# Minibinder variants against NADH dehydrogenase [ubiquinone] 1 alpha subcomplex assembly factor 3

The target is NADH dehydrogenase [ubiquinone] 1 alpha subcomplex assembly factor 3.

Target sequence, possibly one domain of the protein: MDMLGQTPAPSTSVDICSSDGFKLNSGVSIYDGNGVLLVGGEAFAWQPWGPELRLVNAKGQWEVSEEAFAVLDLLWPRPDLLILGLGPEMRPLSPAMRRYLGSLGLRVEVLDTRNAASQFNMLATERGVDEVAAALIPIGWREGIGANYD

Starting minibinder, the first template: GTVRITDREQEILVRFLEETAGFVEERSYRQRKYRIVNRKLNEPGVEELPYDYLLFLGVLVSAYVFDGADPETPELRELRALLKALFRRAHQ

In silico complex, binder last:
């Protein structure tokens, strides 16, 4: 083994943000319009939207069911930081959403998905996969339509 | 790492996997991990569960409830309480 000539990629870094999903450096792919939840060094398909394919409330604020984050309520210890990627553009979280996530003891960084993935890659490498989680919407997300344009 | 589980806790987890089999069958991106976790939990006398399997079960229940399962049934209340306890036990 040549430790100086080759550094293994982190198992959780996001290699590709595509219009309909994500590819991770581990070889895991989550496509077909799915989001991704990155927790504990693992990646899971994530669908925080209901059947109407809405993530934004009438005031233009990002707001989904608290159940979309339910796994974070189960964890112990919880990650210190959740990096939330909202798709192609950043939007403010609703006050209710921000209060809920805060009630879990999480700091939340809200970004567009490309910037969120980049920040996750950096911080998960620096701080470890148990300290930082991410929840990312595909960059092709369109309100009412989703990110899977068959 | 791993977390120790009792026979009763194993029974609860197996029942949850049985309840969600149809939900997972419709979702190809979950099927491989489901089969791995299900095989492990159906071994007789399992004493330890890998931590990433516990993460998967937490994500699975969250997705299942989000899809429309009633979180207030006695079965899902028991499962969620168990998962919280197991996450804490894994830290100790």
């Amino acid at each position: 083994m040549d430790m100086l000539g080759q550094t293994p990629a982190p198992s959780t870094s996001v290699d590709i943000c595509s219009s309909d999903g994500f590819k991770l450096n581990s070889g895991v792919s989550i496509y077909d319009g799915n989001g991704v939840l990155l927790v504990g060094g693992e990646a899971f398909a994530w669908q925080p939207w209901g059947p109407e394919l809405r993530l934004v409330n009438a005031k233009g604020q990002w707001e989904v069911s608290e159940e979309a984050f339910a796994v974070l309520d189960l964890l112990w210890p919880r990650p210190d930081l959740l990096i939330l990627g909202l798709g192609p553009e950043m939007r403010p979280l609703s006050p209710a959403m921000r209060r809920y996530l805060g009630s879990l003891g999480l700091r939340v960084e809200v970004l567009d998905t490309r910037n969120a993935a980049s920040q996750f890659n950096m911080l998960a490498t620096e701080r470890g996969v148990d300290e930082v989680a991410a929840a990312l919407i595909p960059i092709g997300w369109r309100e009412g339509i989703g990110a899977n344009y068959d | 790492g791993t977390v120790r589980i009792t026979d009763r806790e194993q029974e609860i987890l197996v029942r949850f996997l049985e309840e969600t089999a149809g939900f997972v069958e419709e979702r190809s991106y979950r099927q491989r991990k489901y089969r791995i976790v299900n095989r492990k939990l159906n071994e007789p006398g399992v004493e330890e569960l890998p931590y990433d399997y516990l993460l998967f079960l937490g994500v699975l229940v969250s997705a299942y409830v989000f899809d429309g399962a009633d979180p207030e049934t006695p079965e899902l209340r028991e499962l969620r309480a168990l998962l919280k306890a197991l996450f804490r036990r894994a830290h100790q």

Every structure and every effect on binding described here is predicted by computation, and none is measured.

## Tyr34→Phe

Predicted binding is essentially unchanged by Tyr34→Phe, in helix 2 of the binder. Neither ring makes steady contact with the target, so removing the hydroxyl appears to cost nothing at the interface. The starting design remains the template.

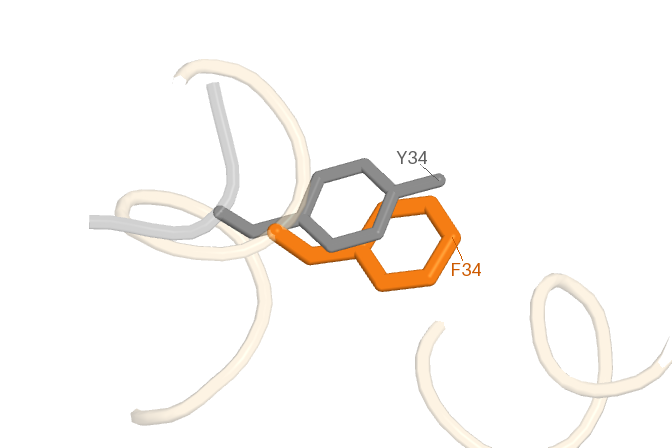
Tyr34→Phe is shown with the old side chain in gray and the new one in orange, with no target residue (blue in close-ups) near enough to be drawn. Only one of the repeated predictions is pictured each time, with dashes for its possible hydrogen bonds; the text goes by what most predictions agree on, which may be fewer bonds.

## Ala85→Lys

Ala85→Lys, in helix 4, is predicted to diminish binding. Neither side chain holds a contact with the target, although elsewhere binder Phe66 loses its packing against target Glu67. The contacts do not show how a longer, positive residue here causes the loss. Ala85 stays.

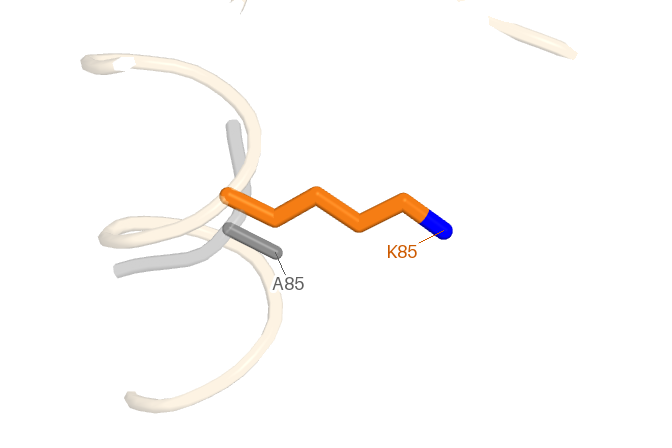
Ala85→Lys is shown with no target residue close enough to appear.

## Arg80→Ile

The modelled interface deteriorates with Arg80→Ile, also in helix 4. The arginine grazes target Glu67, Ala70 and Leu74, whereas isoleucine only brushes Leu74, and binder Val65 comes away from target Glu67. A long, positive side chain may suit this partly acidic edge better than a short, branched one, though such faint contacts are thin evidence. The template keeps Arg80.

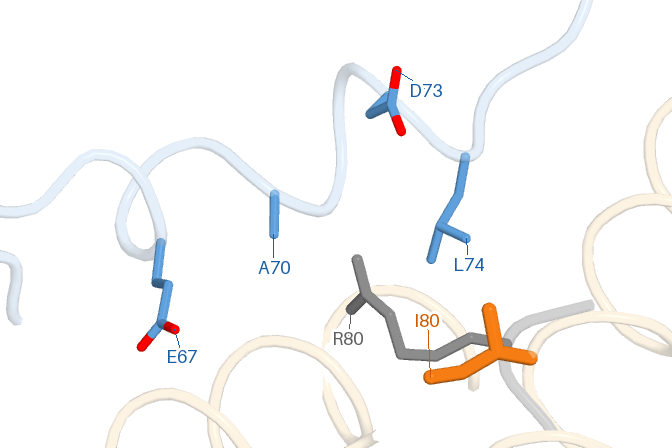
Arg80→Ile is shown beside target Glu67, Ala70, Asp73 and Leu74.

## Val59→Ile

Predicted binding is greatly reduced by Val59→Ile, in helix 3. Valine rests against target Phe44 and Val71. Isoleucine keeps both and also reaches target Leu37, but binder Phe66 loses contact with target Trp49. The hydrophobic site may already be full, so that even one extra carbon disturbs the seating of the helix two turns away. Val59 is retained.

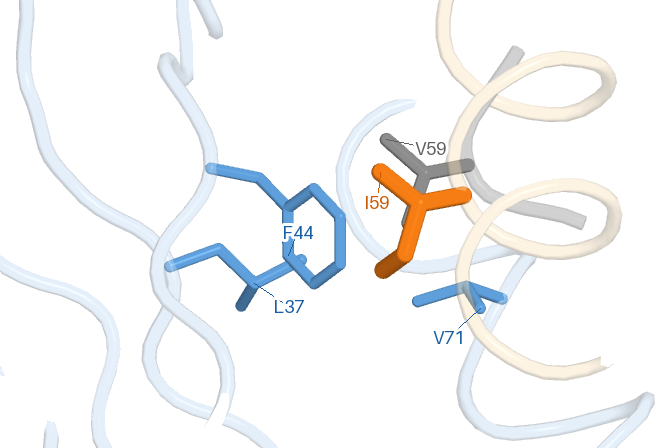
Val59→Ile is shown with target Leu37, Phe44 and Val71.

## Leu55→Pro

Leu55→Pro, one turn earlier in helix 3, is predicted to diminish binding sharply. Leucine lies against target Gly40, Glu42 and Phe44, while the proline variant cannot be placed reliably on the target. Proline lacks both the reach of leucine and the backbone NH used in helical hydrogen bonds, so it probably harms the contact and the helix together. The change is dropped.

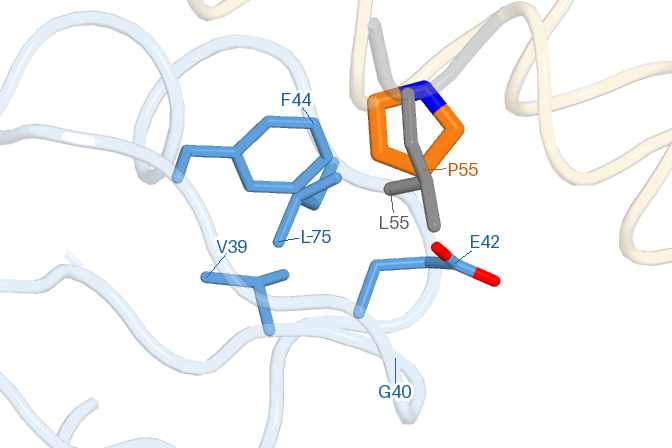
Leu55→Pro is laid onto the template's pose, near target Val39, Gly40, Glu42, Phe44 and Leu75.

## Phe87→Gly

With Phe87→Gly in helix 4, the modelled interface deteriorates severely. The phenyl ring covers target Leu74 and Leu75, whereas glycine makes only glancing contact with target Trp76. A new contact between binder Phe66 and target Gly50 does not compensate. The likely cost is lost hydrophobic burial, perhaps compounded by the flexibility of glycine in a helix. Phe87 stays.

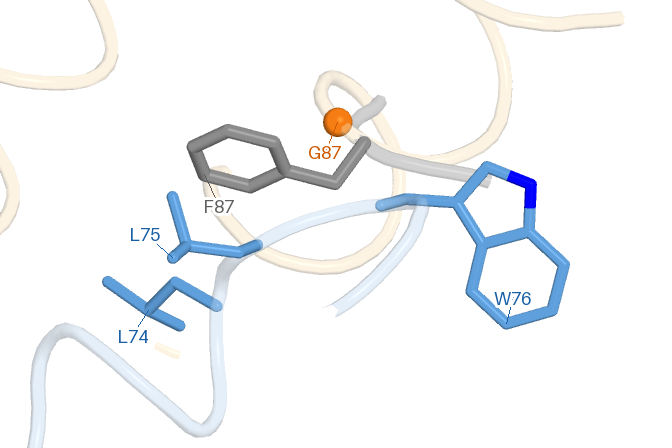
Phe87→Gly is shown with target Leu74, Leu75 and Trp76.

## Ser62→Leu

Predicted binding is much reduced by Ser62→Leu, in helix 3. Serine forms a hydrogen bond to the backbone of target Glu67, and with leucine no dependable bound arrangement emerges. A position so near the target's main chain probably has little room for a bulky side chain, and leucine offers no hydroxyl. The template keeps Ser62.

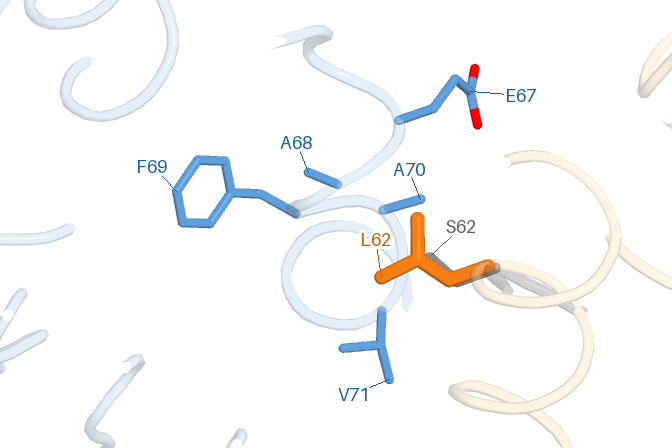
Ser62→Leu is overlaid on the template's pose, alongside target Glu67, Ala68, Phe69, Ala70 and Val71.

## Asp52→Ala

Asp52→Ala, in helix 3, is predicted to boost binding. The aspartate sits against target Glu42, bringing two negative charges close together. Alanine keeps that contact without the charge, so relief of repulsion is the likely explanation. Helix 2 also engages further: binder Arg32 meets target Leu4, and binder Lys33 touches target Met3 and hydrogen-bonds to the backbone of target Ala43. This variant becomes the template.

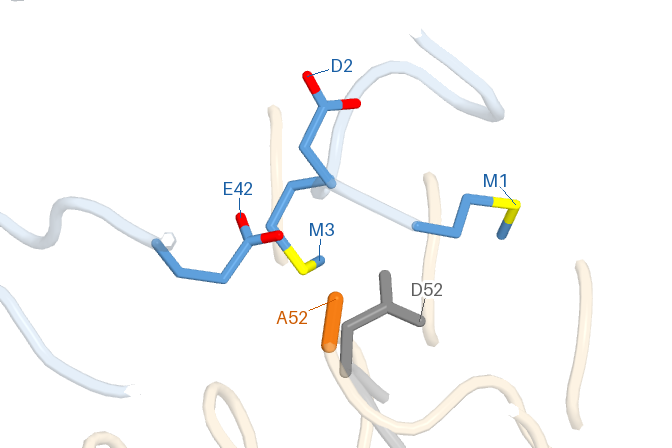
Asp52→Ala is shown with target Met1, Asp2, Met3 and Glu42.

## Lys33→Asn

On the Ala52 template, Lys33→Asn in helix 2 is predicted to diminish binding greatly. Lysine lies along target Met3 and Phe44 and forms a hydrogen bond to the backbone of target Ala43. With asparagine, the binder's placement becomes uncertain. In this template, the shorter side chain may be unable to replace what lysine reaches. The change is not carried into the next variant.

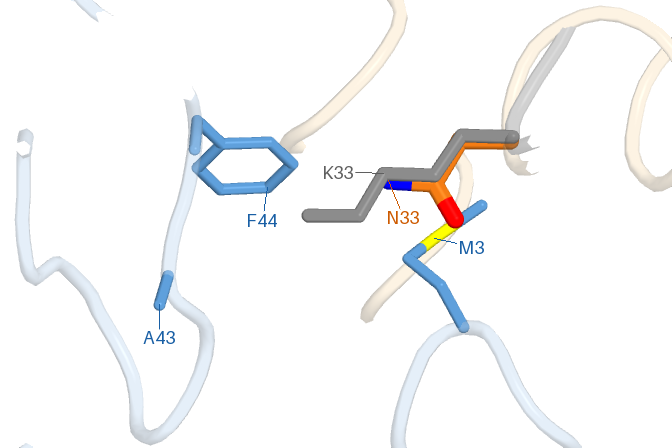
Lys33→Asn is superimposed on the template's pose, with target Met3, Ala43 and Phe44.

## Arg30→Leu

The modelled interface improves with Arg30→Leu, in helix 2. Arginine hydrogen-bonds to target Gln47, whereas leucine has no lasting target contact. Binder Arg32 also loses target Leu4, and binder Val59 loses target Val71. These losses do not explain the gain, which might come from how helix 2 folds or sits. Leu30 joins Ala52 in the template.

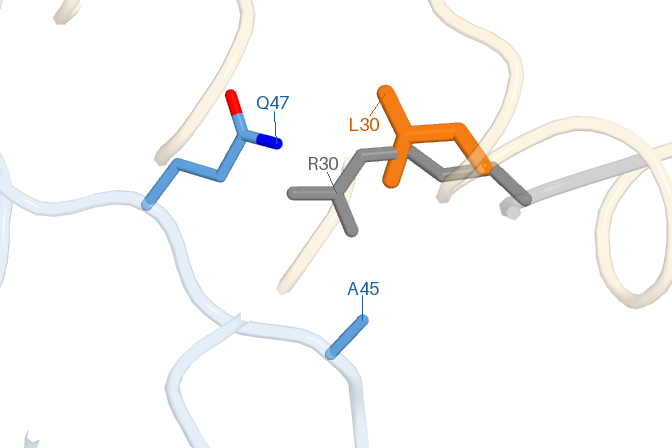
Arg30→Leu is shown near target Ala45 and Gln47.

## Lys33→Asn alongside Leu30

Predicted binding is improved when Lys33→Asn is made on the template carrying Leu30. Here lysine forms a salt bridge with target Asp2, bonds to the backbone of target Ala43 and touches target Phe44. Asparagine exchanges these for packing against target Leu4. Meanwhile binder Arg32 gains a hydrogen bond to the backbone of target Met1, binder Ala52 meets target Leu4, and binder Leu55 settles against target Gly40.

The shorter residue may allow the target's N-terminal segment to lie differently against the binder. The two templates given this change differ only at position 30, so the opposite outcomes show that its predicted effect depends on that neighbor. Asn33 is carried forward with Leu30 and Ala52.

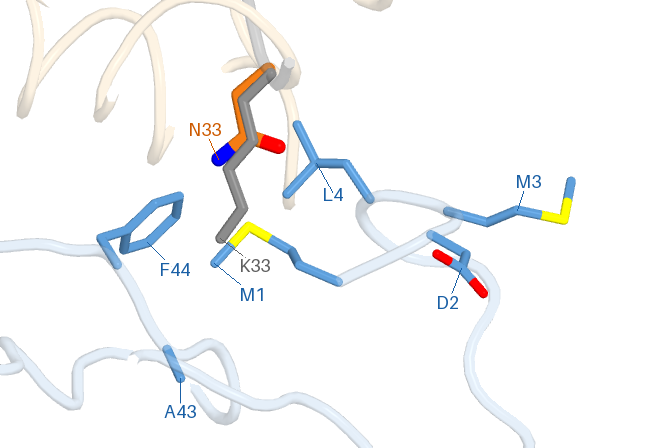
Lys33→Asn is shown with target Met1, Asp2, Met3, Leu4, Ala43 and Phe44.

## Arg32→Glu

Arg32→Glu, in helix 2, leaves predicted binding about the same. Arginine contacts target Met1 and Asp2 and hydrogen-bonds to the Met1 backbone, while glutamate only skims Asp2. That even a charge reversal is tolerated suggests that these contacts, at a probably mobile chain end, contribute little. The template keeps Arg32.

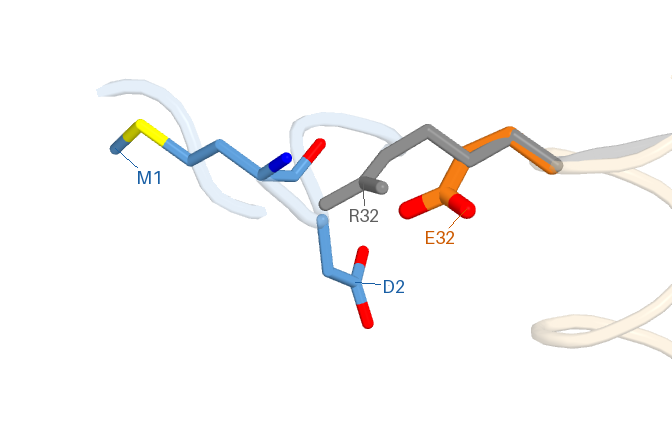
Arg32→Glu is shown beside target Met1 and Asp2.

## Ala52→Leu

The modelled interface deteriorates sharply with Ala52→Leu, in helix 3. Leucine keeps alanine's contacts with target Leu4 and Glu42 and adds target Phe44. Further along the helix, however, binder Leu55, Ser62 and Phe66 lose their packing against target Gly40, Val71 and Ala68, respectively. The extra bulk probably props the helix away from the surface. Taken with the aspartate result, this points to a small, uncharged residue, and Ala52 stays.

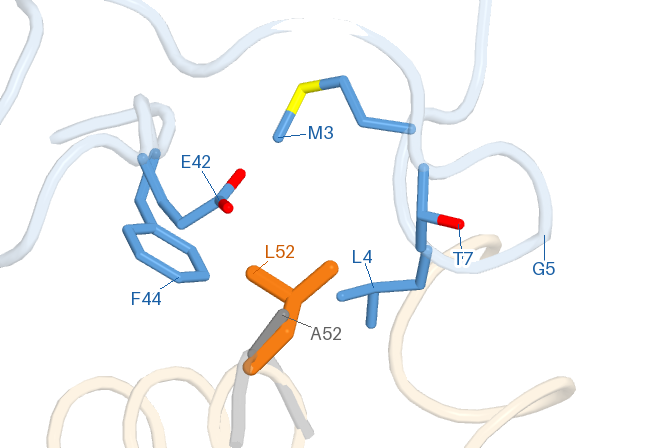
Ala52→Leu is shown among target Met3, Leu4, Gly5, Thr7, Glu42 and Phe44.

## Phe56→Tyr

Predicted binding is effectively unchanged with Phe56→Tyr, in helix 3. Either ring rests against target Phe44. The aromatic contact survives, and the added hydroxyl seems to find room without gaining a partner. Phe56 remains in the template.

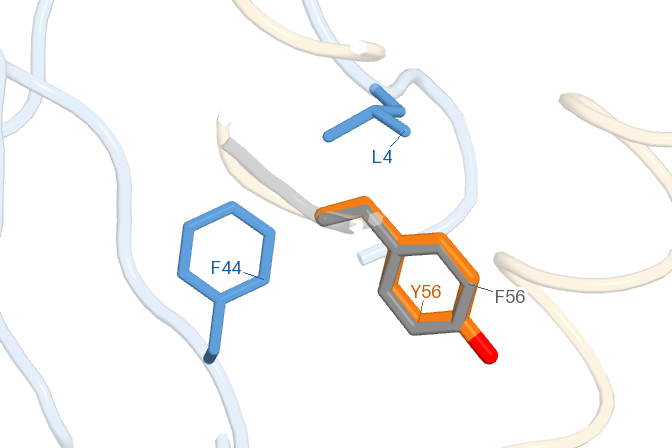
Phe56→Tyr is shown with target Leu4 and Phe44.

## Gly58→Leu

Gly58→Leu, in helix 3, is predicted to diminish binding severely. Glycine lies just within reach of target Val71 and Leu74, and leucine presses against both as well as target Leu75. Binder Phe56 also gains target Leu4, and binder Arg80 gains target Leu74.

Against this, binder Lys84 loses its salt bridge to target Asp73 and its contact with target Leu74, and binder Arg32 loses its hydrogen bond to target Met1. Although leucine matches the hydrophobic surface chemically, the absence of a side chain may be what lets the target's helix approach closely. Gly58 is retained.

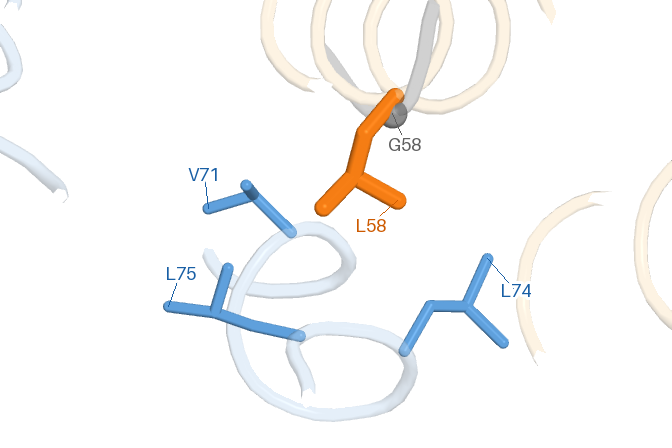
Gly58→Leu is shown with target Val71, Leu74 and Leu75.

## Arg32→His

The modelled interface holds roughly steady with Arg32→His, in helix 2. Histidine gives up arginine's packing against target Met1 and Asp2, and the hydrogen bond moves from the backbone of Met1 to that of Asp2. As with glutamate, the position appears permissive. Arg32 stays.

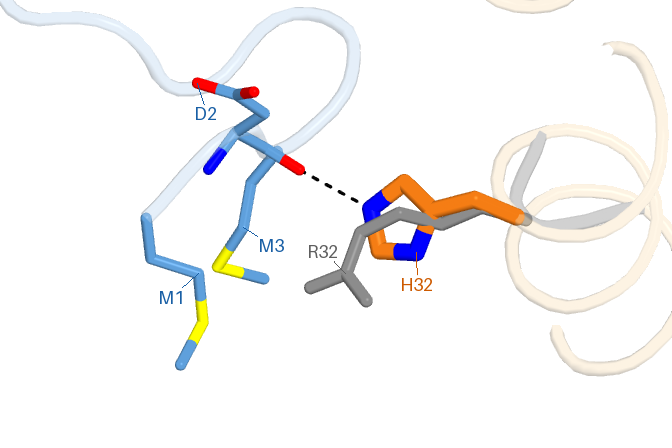
Arg32→His is shown near target Met1, Asp2 and Met3.

## Arg88→Leu

Predicted binding is reduced by Arg88→Leu, in helix 4. Both side chains lie against target Trp76, but in the variant binder Ser62 loses contact with target Val71. Arginine's flat, positive end can interact favorably with an indole ring, which may be what leucine fails to replace. The template keeps Arg88.

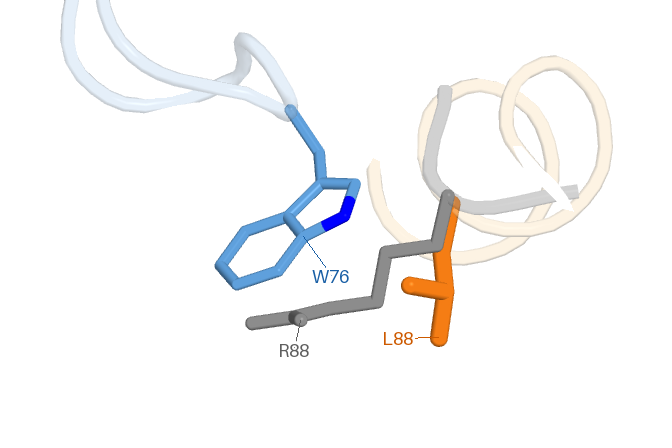
Arg88→Leu is shown with target Trp76.

## The resulting design

The best design in the series carries Arg30→Leu, Lys33→Asn and Asp52→Ala. Its predicted binding is greatly improved over the start, and its interface is modelled with confidence.

Final sequence: GTVRITDREQEILVRFLEETAGFVEERSYLQRNYRIVNRKLNEPGVEELPYAYLLFLGVLVSAYVFDGADPETPELRELRALLKALFRRAHQ

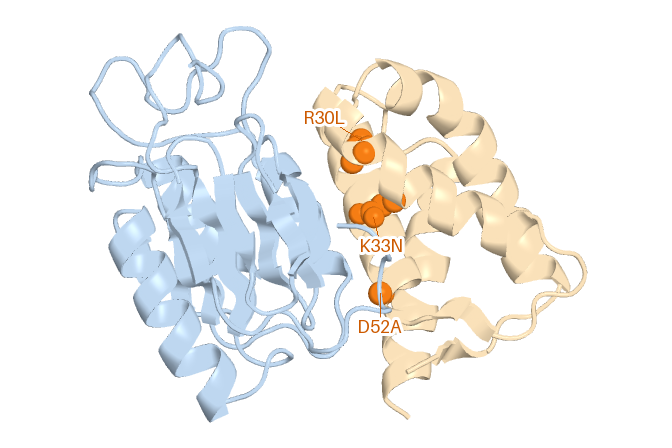
The whole final complex is shown with the target in pale blue, the binder in pale orange and the side chains that differ from the start as orange spheres.

## What the predictions favor

The predictions favor a closely seated helix 3. Binder Leu55, Phe56 and Val59 supply hydrophobic contacts around target Phe44, with tyrosine acceptable at 56 but isoleucine disfavored at 59. Small binder residues matter too: uncharged Ala52 beside target Glu42, Gly58 facing target Val71 and Leu74, and Ser62 bonding to the backbone of target Glu67 and Ala70. Binder Phe66, never varied here, spans target Pro48, Trp49, Ser65, Glu67 and Ala68.

On helix 4, the favored pattern is aromatic Phe87 over target Leu74 and Leu75, Arg88 against target Trp76, and arginine rather than isoleucine at 80. Binder Lys84 pairs with target Asp73, and binder His91 meets target Trp76 and Pro77, though neither is tested directly. On helix 2, Leu30 is favored, and Asn33 is favored only in its company, while positions 32 and 34 tolerate the changes tried.

The models argue against negative charge at binder position 52, added bulk at 52, 58, 59 or 62, proline at 55, lysine at 85 and glycine at 87. On this target, a larger side chain that gains contacts locally can cost others further along the interface and lower predicted binding overall.